The antibody Fv described here covers a patch of strands, with a nearby helix and loops, on a DUF4019 domain-containing protein from Novosphingobium. All structures and binding effects below are computed, and however believable, none has been measured.

Target: MEYLGSGPIDWLCSAEAFLALVDRDDWAASWQATHKSFQLLNTVDWWAKASEGVRGRVGKPITRRLEKVDFTPAPPNGYWTVTFKARYAKAGDVTETLQMASEDGGWKVTAITVE

Starting Fv: VH: EVQLQESGPSLVKPSQTLSLTCSVTGDSVTNGYWSWIRKFPGNKLEYMGYINYKGYTYYHPSLKSRISITRDTSKNQYYLQLNSVTTEDTATYYCAREFDFYWGQGTSVTVSS VL: DIVLTQSPATLSVTPGDSVSLSCRASQSVILLLHWYQQKSHESPRLLIKYATNRVSGIPSRFSGSGSGTDFTLSINSVETEDFGMYFCQQITQDPTTFGGGTKLEIK

A model of the two together, with the target as the first chain:
Amino acid sequence: MEYLGSGPIDWLCSAEAFLALVDRDDWAASWQATHKSFQLLNTVDWWAKASEGVRGRVGKPITRRLEKVDFTPAPPNGYWTVTFKARYAKAGDVTETLQMASEDGGWKVTAITVE
Amino acid sequence: EVQLQESGPSLVKPSQTLSLTCSVTGDSVTNGYWSWIRKFPGNKLEYMGYINYKGYTYYHPSLKSRISITRDTSKNQYYLQLNSVTTEDTATYYCAREFDFYWGQGTSVTVSS
Amino acid sequence: DIVLTQSPATLSVTPGDSVSLSCRASQSVILLLHWYQQKSHESPRLLIKYATNRVSGIPSRFSGSGSGTDFTLSINSVETEDFGMYFCQQITQDPTTFGGGTKLEIK
């Protein structure tokens, strides 16, 4: 039997795929890749505007590496917190933290912060 | 606070079935992944399997033919059955909840004639 | 199965020493590795989850590092209550497996 979802790294693959969309400034596609709870609280237009603002402050992404993971066994199916250390052209080193929640047998981004 | 307590016989004869109970307090056995782990003489740990919140089970491949993990949600307990034991099954048996890592105190089981 | 090799098998130290315990995986476990302490006549206690995340209530002298195949548990200034067995566990694939342990003992 598989752990929550289809395999032990499905949530990591989903997080990285989401960030790939963000890295190329595809705000519509990245928004579509988010969990429905994120979409209910945040319009695609808001997401695009907020993301353009962050990109303007931090610059283009240069490198990213996985730094930390943690699982929270909260209802309904738990949450993965996935933390990357990233380097951006203007901001230098930042921490990117994604929260992943289950949806339709997979994992989708339900929150992201850049610090 | 979640607490787990193992109970069962300390001595089992070869070829018999080892039956252990884990009694859970502080949360429902329907919340999480509930596992059995054993520690052999010489400090080797072996993960035996689990029963999860949906009642689905996973068993270690080397034990698959003779292990059963079940639960009784009304008693808030889950169980280990290990059939056809040999002296190689002598170990301390622990019940534990995964992800929160609450462990019982362990129960020592000797398989001997 | 993923094999976890812990070294050294035994580590003899004086209280106040700082030590590092190694766990090496036969294939990448990413960050999905836990560290446990087990003292005589006690159940295992989780110290570090997911390679680096110290569990609440665990003293700050314990820390975990590493990723992929090479992991380290560090104890800064060992105290008398720290002597006992230490185990790593991988949770990337079934069956989840444990290392053979490192015994931390007083010199």
């Amino acid at each position: 039997m598989e752990y929550l979802g289809s395999g032990p790294i499905d949530w990591l693959c989903s997080a990285e795929a989401f960030l790939a969309l963000v890295d190329r400034d595809d705000w519509a596609a990245s928004w579509q890749a988010t969990h429905k709870s994120f979409q209910l609280l945040n319009t695609v237009d808001w997401w695009a505007k907020a993301s353009e603002g962050v990109r303007g402050r931090v610059g283009k992404p240069i490198t990213r590496r996985l730094e930390k993971v943690d699982f929270t066994p909260a209802p309904p199916n738990g949450y993965w917190t996935v933390t990357f250390k990233a380097r951006y052209a203007k901001a230098g080193d930042v921490t990117e933290t994604l929260q992943m929640a289950s949806e339709d047998g997979g994992w989708k981004v339900t929150a992201i912060t850049v610090e | 606070e979640v607490q787990l307590q193992e109970s069962g016989p300390s001595l089992v004869k070869p070829s018999q079935t080892l039956s252990l109970t884990c009694s859970v307090t502080g949360d429902s056995v329907t919340n999480g992944y509930w596992s059995w782990i054993r520690k052999f003489p010489g400090n080797k740990l072996e993960y035996m399997g689990y029963i999860n919140y949906k009642g689905y089970t996973y068993y270690h491949p080397s034990l698959k033919s003779r292990i059963s993990i079940t639960r009784d949600t009304s008693k808030n307990q889950y169980y280990l059955q290990l059939n056809s034991v040999t002296t190689e099954d002598t170990a301390t048996y622990y019940c534990a909840r995964e992800f929160d890592f609450y462990w019982g105190q362990g129960t020592s089981v000797t398989v001997s004639s | 199965d993923i094999v976890l090799t812990q070294s050294p098998a035994t580590l003899s130290v004086t209280p106040g020493d700082s030590v590092s315990l190694s766990c090496r995986a036969s294939q990448s476990v990413i960050l999905l590795l836990h560290w446990y302490q087990q003292k005589s006549h006690e159940s295992p206690r989780l110290l570090i989850k997911y390679a680096t995340n110290r569990v609440s209530g665990i003293p700050s002298r314990f820390s975990g590092s590493g990723s992929g195949t090479d992991f380290t548990l560090s104890i800064n200034s060992v105290e008398t209550e720290d002597f006992g067995m230490y185990f790593c566990q991988q949770i990337t694939q079934d069956p989840t497996t444990f290392g053979g342990g490192t015994k931390l003992e007083i010199k």

Numbering is sequential along each chain. Binder residues carry VH or VL, and unlabelled residues are the target's. Each variant is built on, and compared with, the parent, meaning the best design so far.

The first variant makes the swap VL I30->M in CDR-L1, where isoleucine rests against I9 and L12. It underperforms in silico. Methionine reaches the same residues, so the contacts offer no explanation, though its flexibility may make it costlier to hold in place.

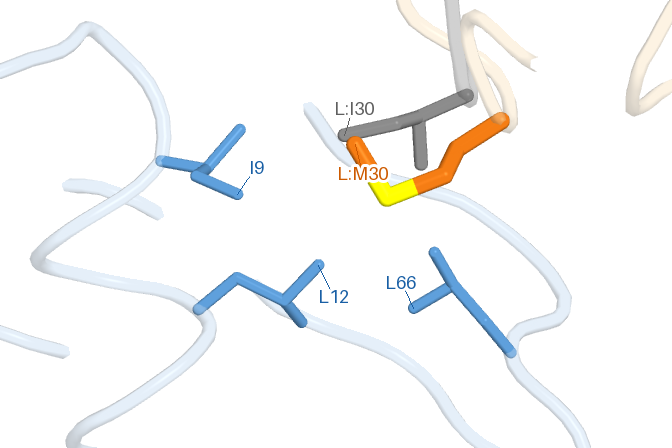
VL I30->M beside target I9, L12 and L66, with the old side chain gray, the new one orange and target residues blue. These views use one predicted model apiece and draw its polar contacts as dashes; the description keeps to bonds found in a majority of the models.

Next come VH E98->Q, VL V29->I and VL T52->D. Of the old residues, only the threonine meets the target, grazing K68. The predicted effect is negative. None of the replacements holds a contact, and the Fv moves: VH F99 gains W80, but VL I30 leaves I9 and L12, and VL L31 leaves K68. That lost CDR-L1 packing may be the cost.

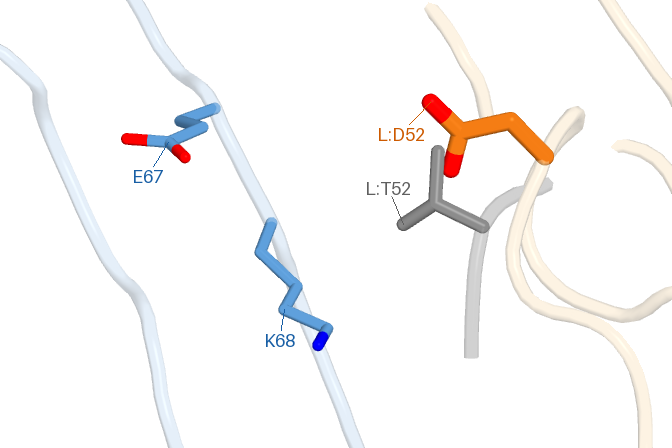
VL T52->D near target E67 and K68.

VH T57->D, VH D100->E and VL I30->L change, respectively, a residue with no lasting contact, one brushing P73, and the partner of I9 and L12. This variant is predicted to bind worse. In a shifted pose, the glutamate lies against P73 and VL L31 adds E67, but the new leucine keeps only I9. Losing hydrophobic cover on L12 is one possible cause.

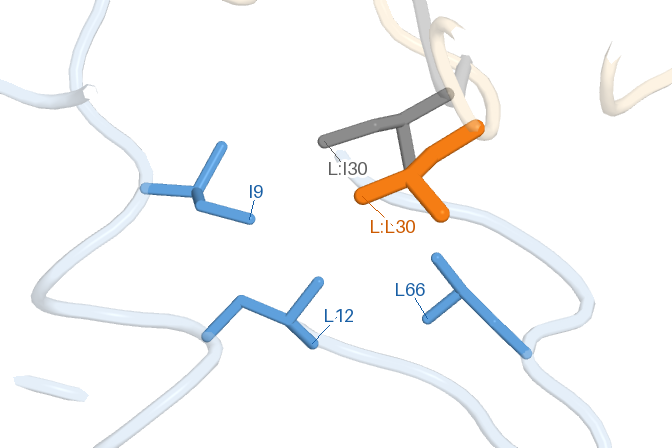
VL I30->L with target I9, L12 and L66.

Another variant combines VH Y33->E, VH K54->R and VH F99->Y. The tyrosine touches Y3, the lysine has no regular partner, and the CDR-H3 phenylalanine touches Y3 and F71. It outperforms in silico and becomes the parent. VH Y99 keeps an aromatic ring against F71, while the other new residues make no stable contact. Packing at Y3 seems dispensable, but the contacts do not account for the gain.

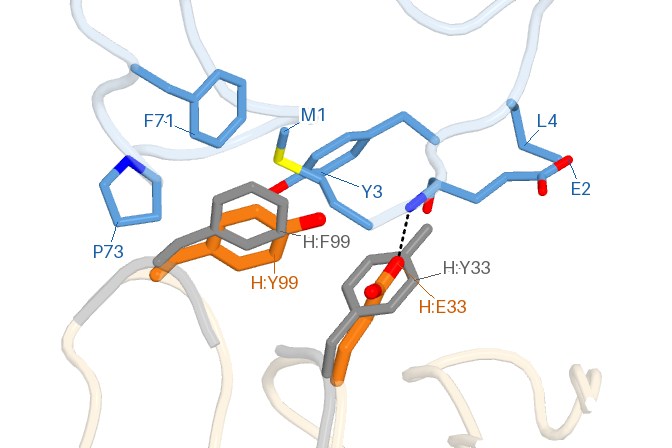
VH F99->Y and VH Y33->E among target M1, E2, Y3, L4, F71 and P73.

VH Y50->W and VH R54->S alter noncontacting CDR-H2 residues, alongside VL L32->I, whose leucine lies against W11 and W80. Binding is predicted to weaken greatly. The isoleucine retains only W11, VL L31 loses V69, and VH Y99 picks up W80. Branching next to the backbone may fit poorly here, although the VH swaps could also contribute.

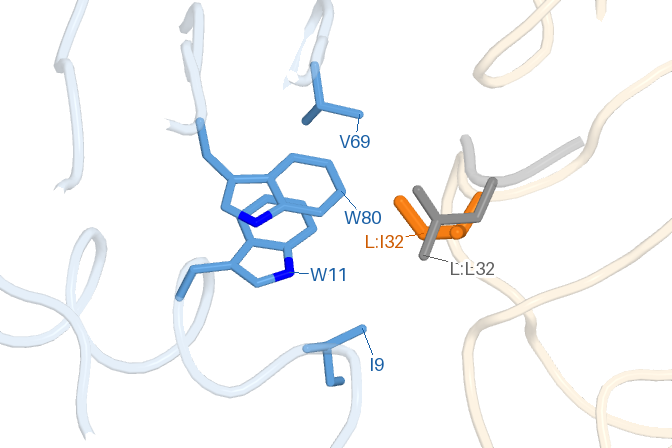
VL L32->I with target I9, W11, V69 and W80.

VH Y99->F, VL L31->A and VL L32->R replace the partners of F71, of L66, K68 and V69, and of W11 and W80, respectively. The predicted effect is strongly negative, and no reliable binding arrangement emerges. Plausibly, alanine leaves the strand uncovered while arginine puts a charge on a hydrophobic surface.

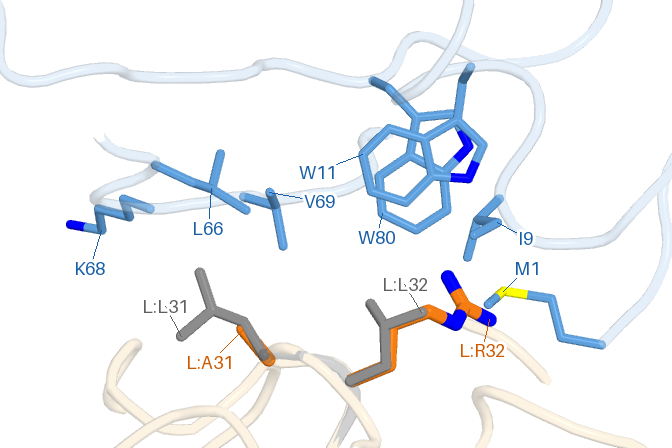
VL L32->R and VL L31->A, overlaid on the parent's pose, with target W11, L66, K68, V69 and W80.

The next swaps are VH R54->D, outside the contacts, VL I30->Y, at I9 and L12, and VL L32->M, at W11 and W80. Predicted binding is about level, so the parent stays. Both VL replacements keep their partners, and methionine adds I9. These uncharged side chains appear to preserve the hydrophobic cover.

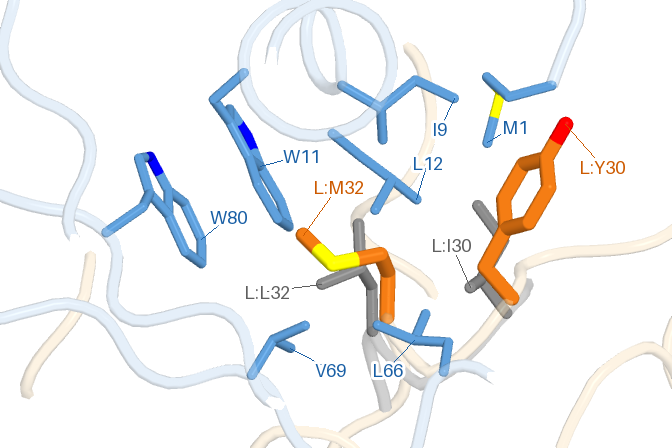
VL I30->Y and VL L32->M around target I9, W11, L12 and W80.

VL L32->M, again replacing the leucine at W11 and W80, is now joined by VH E33->I and VL I91->T, at positions without persistent contacts. The predicted effect is neutral, and nothing is carried forward. Methionine again spans I9, W11 and W80, threonine skims P8, and VH I33 stays clear. Methionine looks like a tolerable stand-in for this leucine.

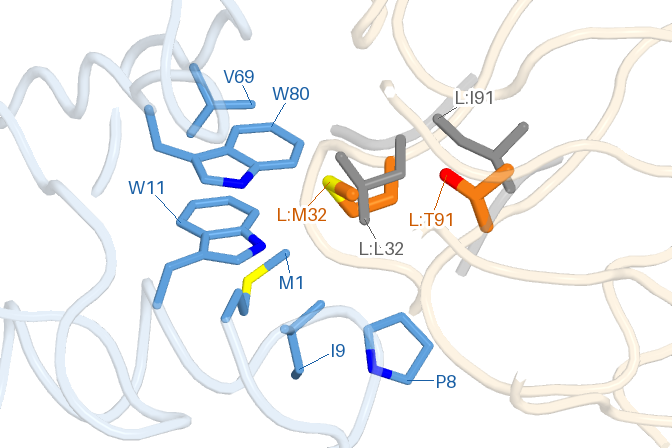
VL L32->M and VL I91->T near target P8, I9, W11 and W80.

VH Y99->W alone enlarges the ring that meets F71. The variant is predicted to bind about as well, and the parent is retained. The pose adjusts, and tryptophan reaches P73 and N77 as well as F71. The site seems to accept a larger aromatic without rewarding it.

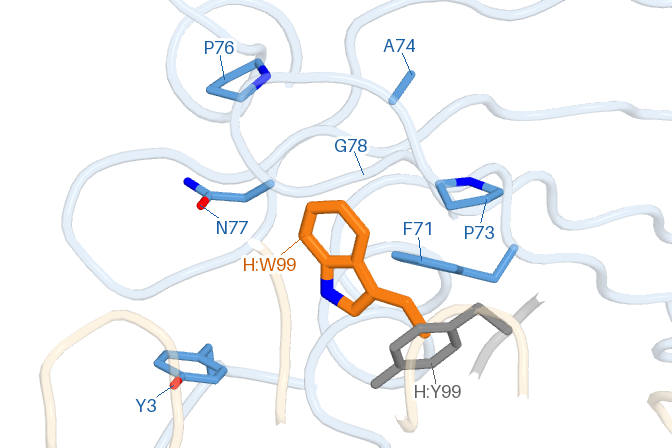
VH Y99->W with target F71, P73, N77 and neighbouring residues.

VL I30->Y, at I9 and L12, returns with two CDR-L3 swaps: VL I91->T, previously out of contact, and VL T92->A, where threonine brushes P8. The predicted effect is positive, and all three pass into the new parent. Tyrosine holds I9 and L12, the new threonine grazes P8, and alanine grazes P8 and I9. As the Fv resettles, VH Y53 gains N77 and VH Y99 gains W80. Smaller CDR-L3 side chains may permit better seating, but no swap is isolated.

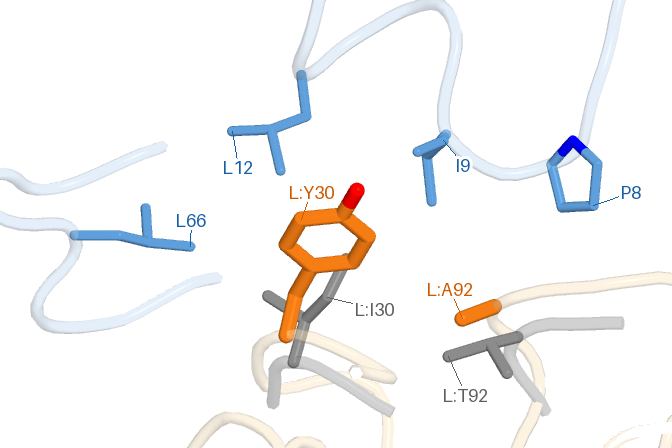
VL I30->Y and VL T92->A beside target P8, I9, L12 and L66.

VH Y53->H, VL L31->H and VL L32->K change residues that now touch N77, the L66 to V69 stretch, and W11, respectively. This variant underperforms badly in silico, and its placement on the target is uncertain. As with the earlier arginine, a charge beside W11 is suspect, though either histidine could share the blame.

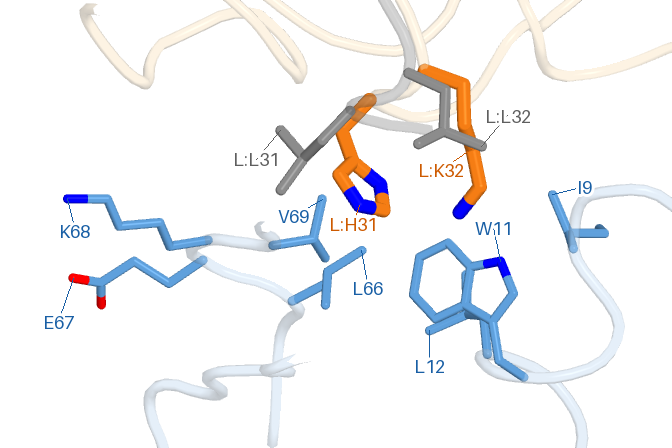
VL L32->K and VL L31->H, overlaid on the parent's pose, with target W11 and L66 to V69.

In VH Y53->I, VH Y56->R and VL L31->R, the outgoing residues contact N77, then M1 and E2, then L66 to V69. Predicted binding is far worse, again without a dependable pose. Arginine near K68 could be repelled and would replace nonpolar packing, but the loss of the CDR-H2 tyrosines may matter too.

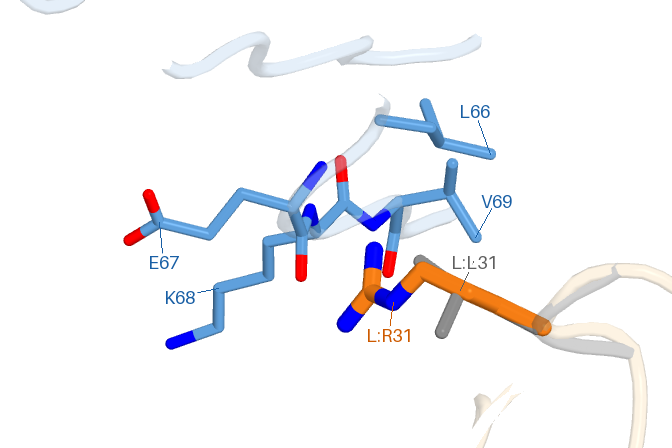
VL L31->R, overlaid on the parent's pose, beside target L66, E67, K68 and V69.

VL N53->H replaces a CDR-L2 asparagine that hydrogen-bonds to the backbone of V69. This single swap is predicted to weaken binding. Histidine only skims D70, and the bond is gone. The compact amide probably has a reach and geometry that the ring cannot reproduce.

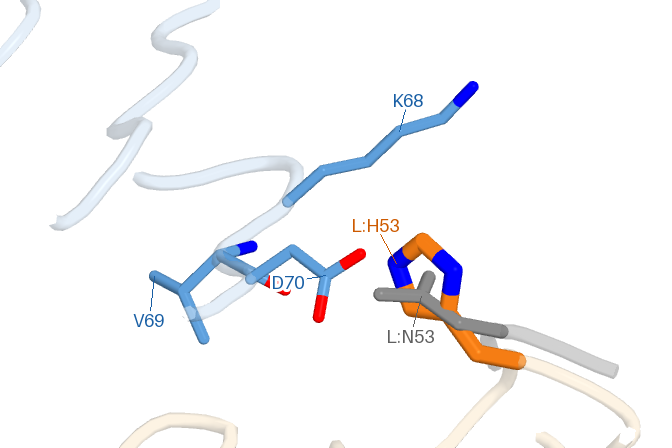
VL N53->H with target K68, V69 and D70.

VL Y50->F alters the ring lying across V69, D70, F71 and W80, while VL A92->Y and VL D94->W replace light contacts with P8 and, for the alanine, I9. The variant is predicted to bind much worse. Phenylalanine keeps the same partners, VL Y92 meets I9, and VL W94 finds no firm contact. The Fv shifts and VL Y30 loses L12. Added CDR-L3 bulk at VL 92 may displace it, though the missing hydroxyl or the tryptophan could also be responsible.

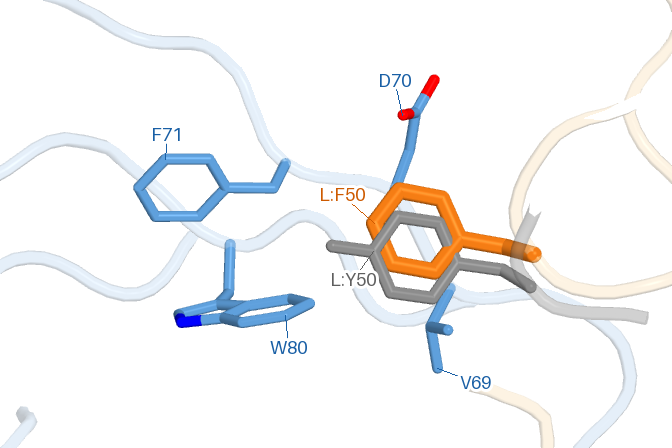
VL Y50->F against target V69, D70, F71 and W80.

VL D94->Y by itself changes the aspartate that grazes P8. It is predicted to strengthen binding and becomes the parent. Tyrosine settles against P8, and with the accompanying movement VH N31 meets P75, VH Y53 meets P76, and VH G32 forms a backbone-to-backbone hydrogen bond with P76. An aromatic face suits proline's nonpolar ring, and the improved VH seating probably helps. The earlier tryptophan, in different company, never makes this contact.

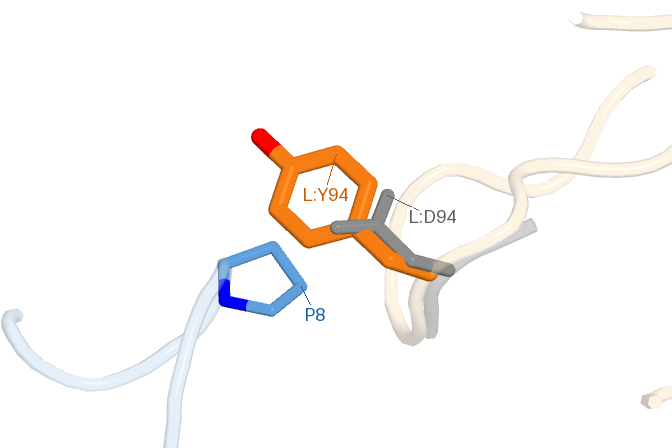
VL D94->Y beside target P8.

VH Y53->N, VH D100->W and VL Y50->M replace the partners of P76 and N77, of F71 and P73, and of V69, D70, F71 and W80, respectively. The predicted effect is heavily negative. Tryptophan keeps the aspartate's contacts, but asparagine merely brushes N77, and methionine retains only V69 and W80. The VH N31 contact with P75 and the VH G32 hydrogen bond also vanish. Removing two broad rings likely loosens both chains' hold.

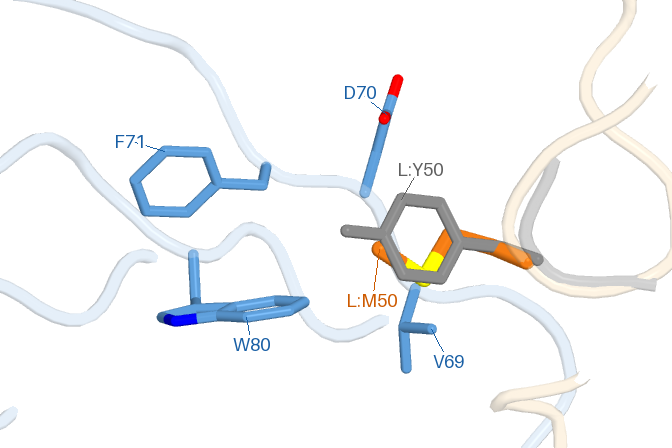
VL Y50->M with target V69, D70, F71 and W80.

The best design overall carries VH Y33->E, VH K54->R, VH F99->Y, VL I30->Y, VL I91->T, VL T92->A and VL D94->Y. It is predicted to bind far better than the starting Fv, with a confidently modelled interface.

Final Fv: VH: EVQLQESGPSLVKPSQTLSLTCSVTGDSVTNGEWSWIRKFPGNKLEYMGYINYRGYTYYHPSLKSRISITRDTSKNQYYLQLNSVTTEDTATYYCAREYDFYWGQGTSVTVSS VL: DIVLTQSPATLSVTPGDSVSLSCRASQSVYLLLHWYQQKSHESPRLLIKYATNRVSGIPSRFSGSGSGTDFTLSINSVETEDFGMYFCQQTAQYPTTFGGGTKLEIK

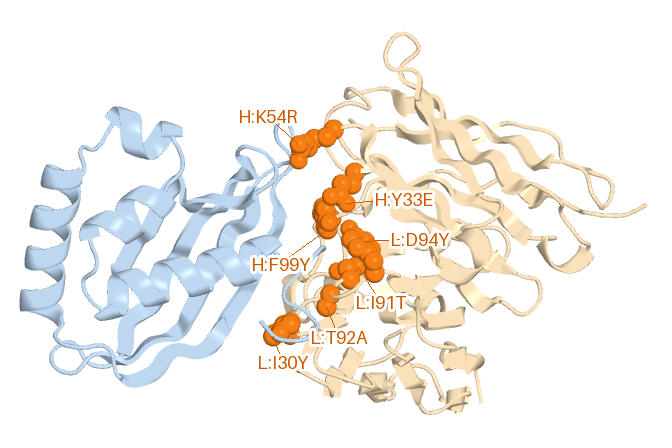
The final complex, with the target pale blue, the binder pale orange and side chains that differ from the start as orange spheres.

Against this target, the predictions favor nonpolar cover from CDR-L1: tyrosine at VL 30 over I9 and L12, leucine at VL 31 along L66 to V69, and leucine or methionine at VL 32 against W11. They retain VL Y50 across V69, D70, F71 and W80, flanked by the salt bridge from VL K49 to D70 and the hydrogen bond from VL N53 to the V69 backbone. An aromatic at VH 99 covers F71. At the edges, they favor tyrosines against prolines, VL Y94 on P8 and VH Y53 on P76, with a small residue at VL 92.

Single swaps argue against methionine at VL 30 and histidine at VL 53. Combined swaps argue, less directly, against positive charge at VL 31 or VL 32, isoleucine at VL 32, and replacing VL Y50 or VH Y53. Extra contacts alone do not guarantee a predicted gain.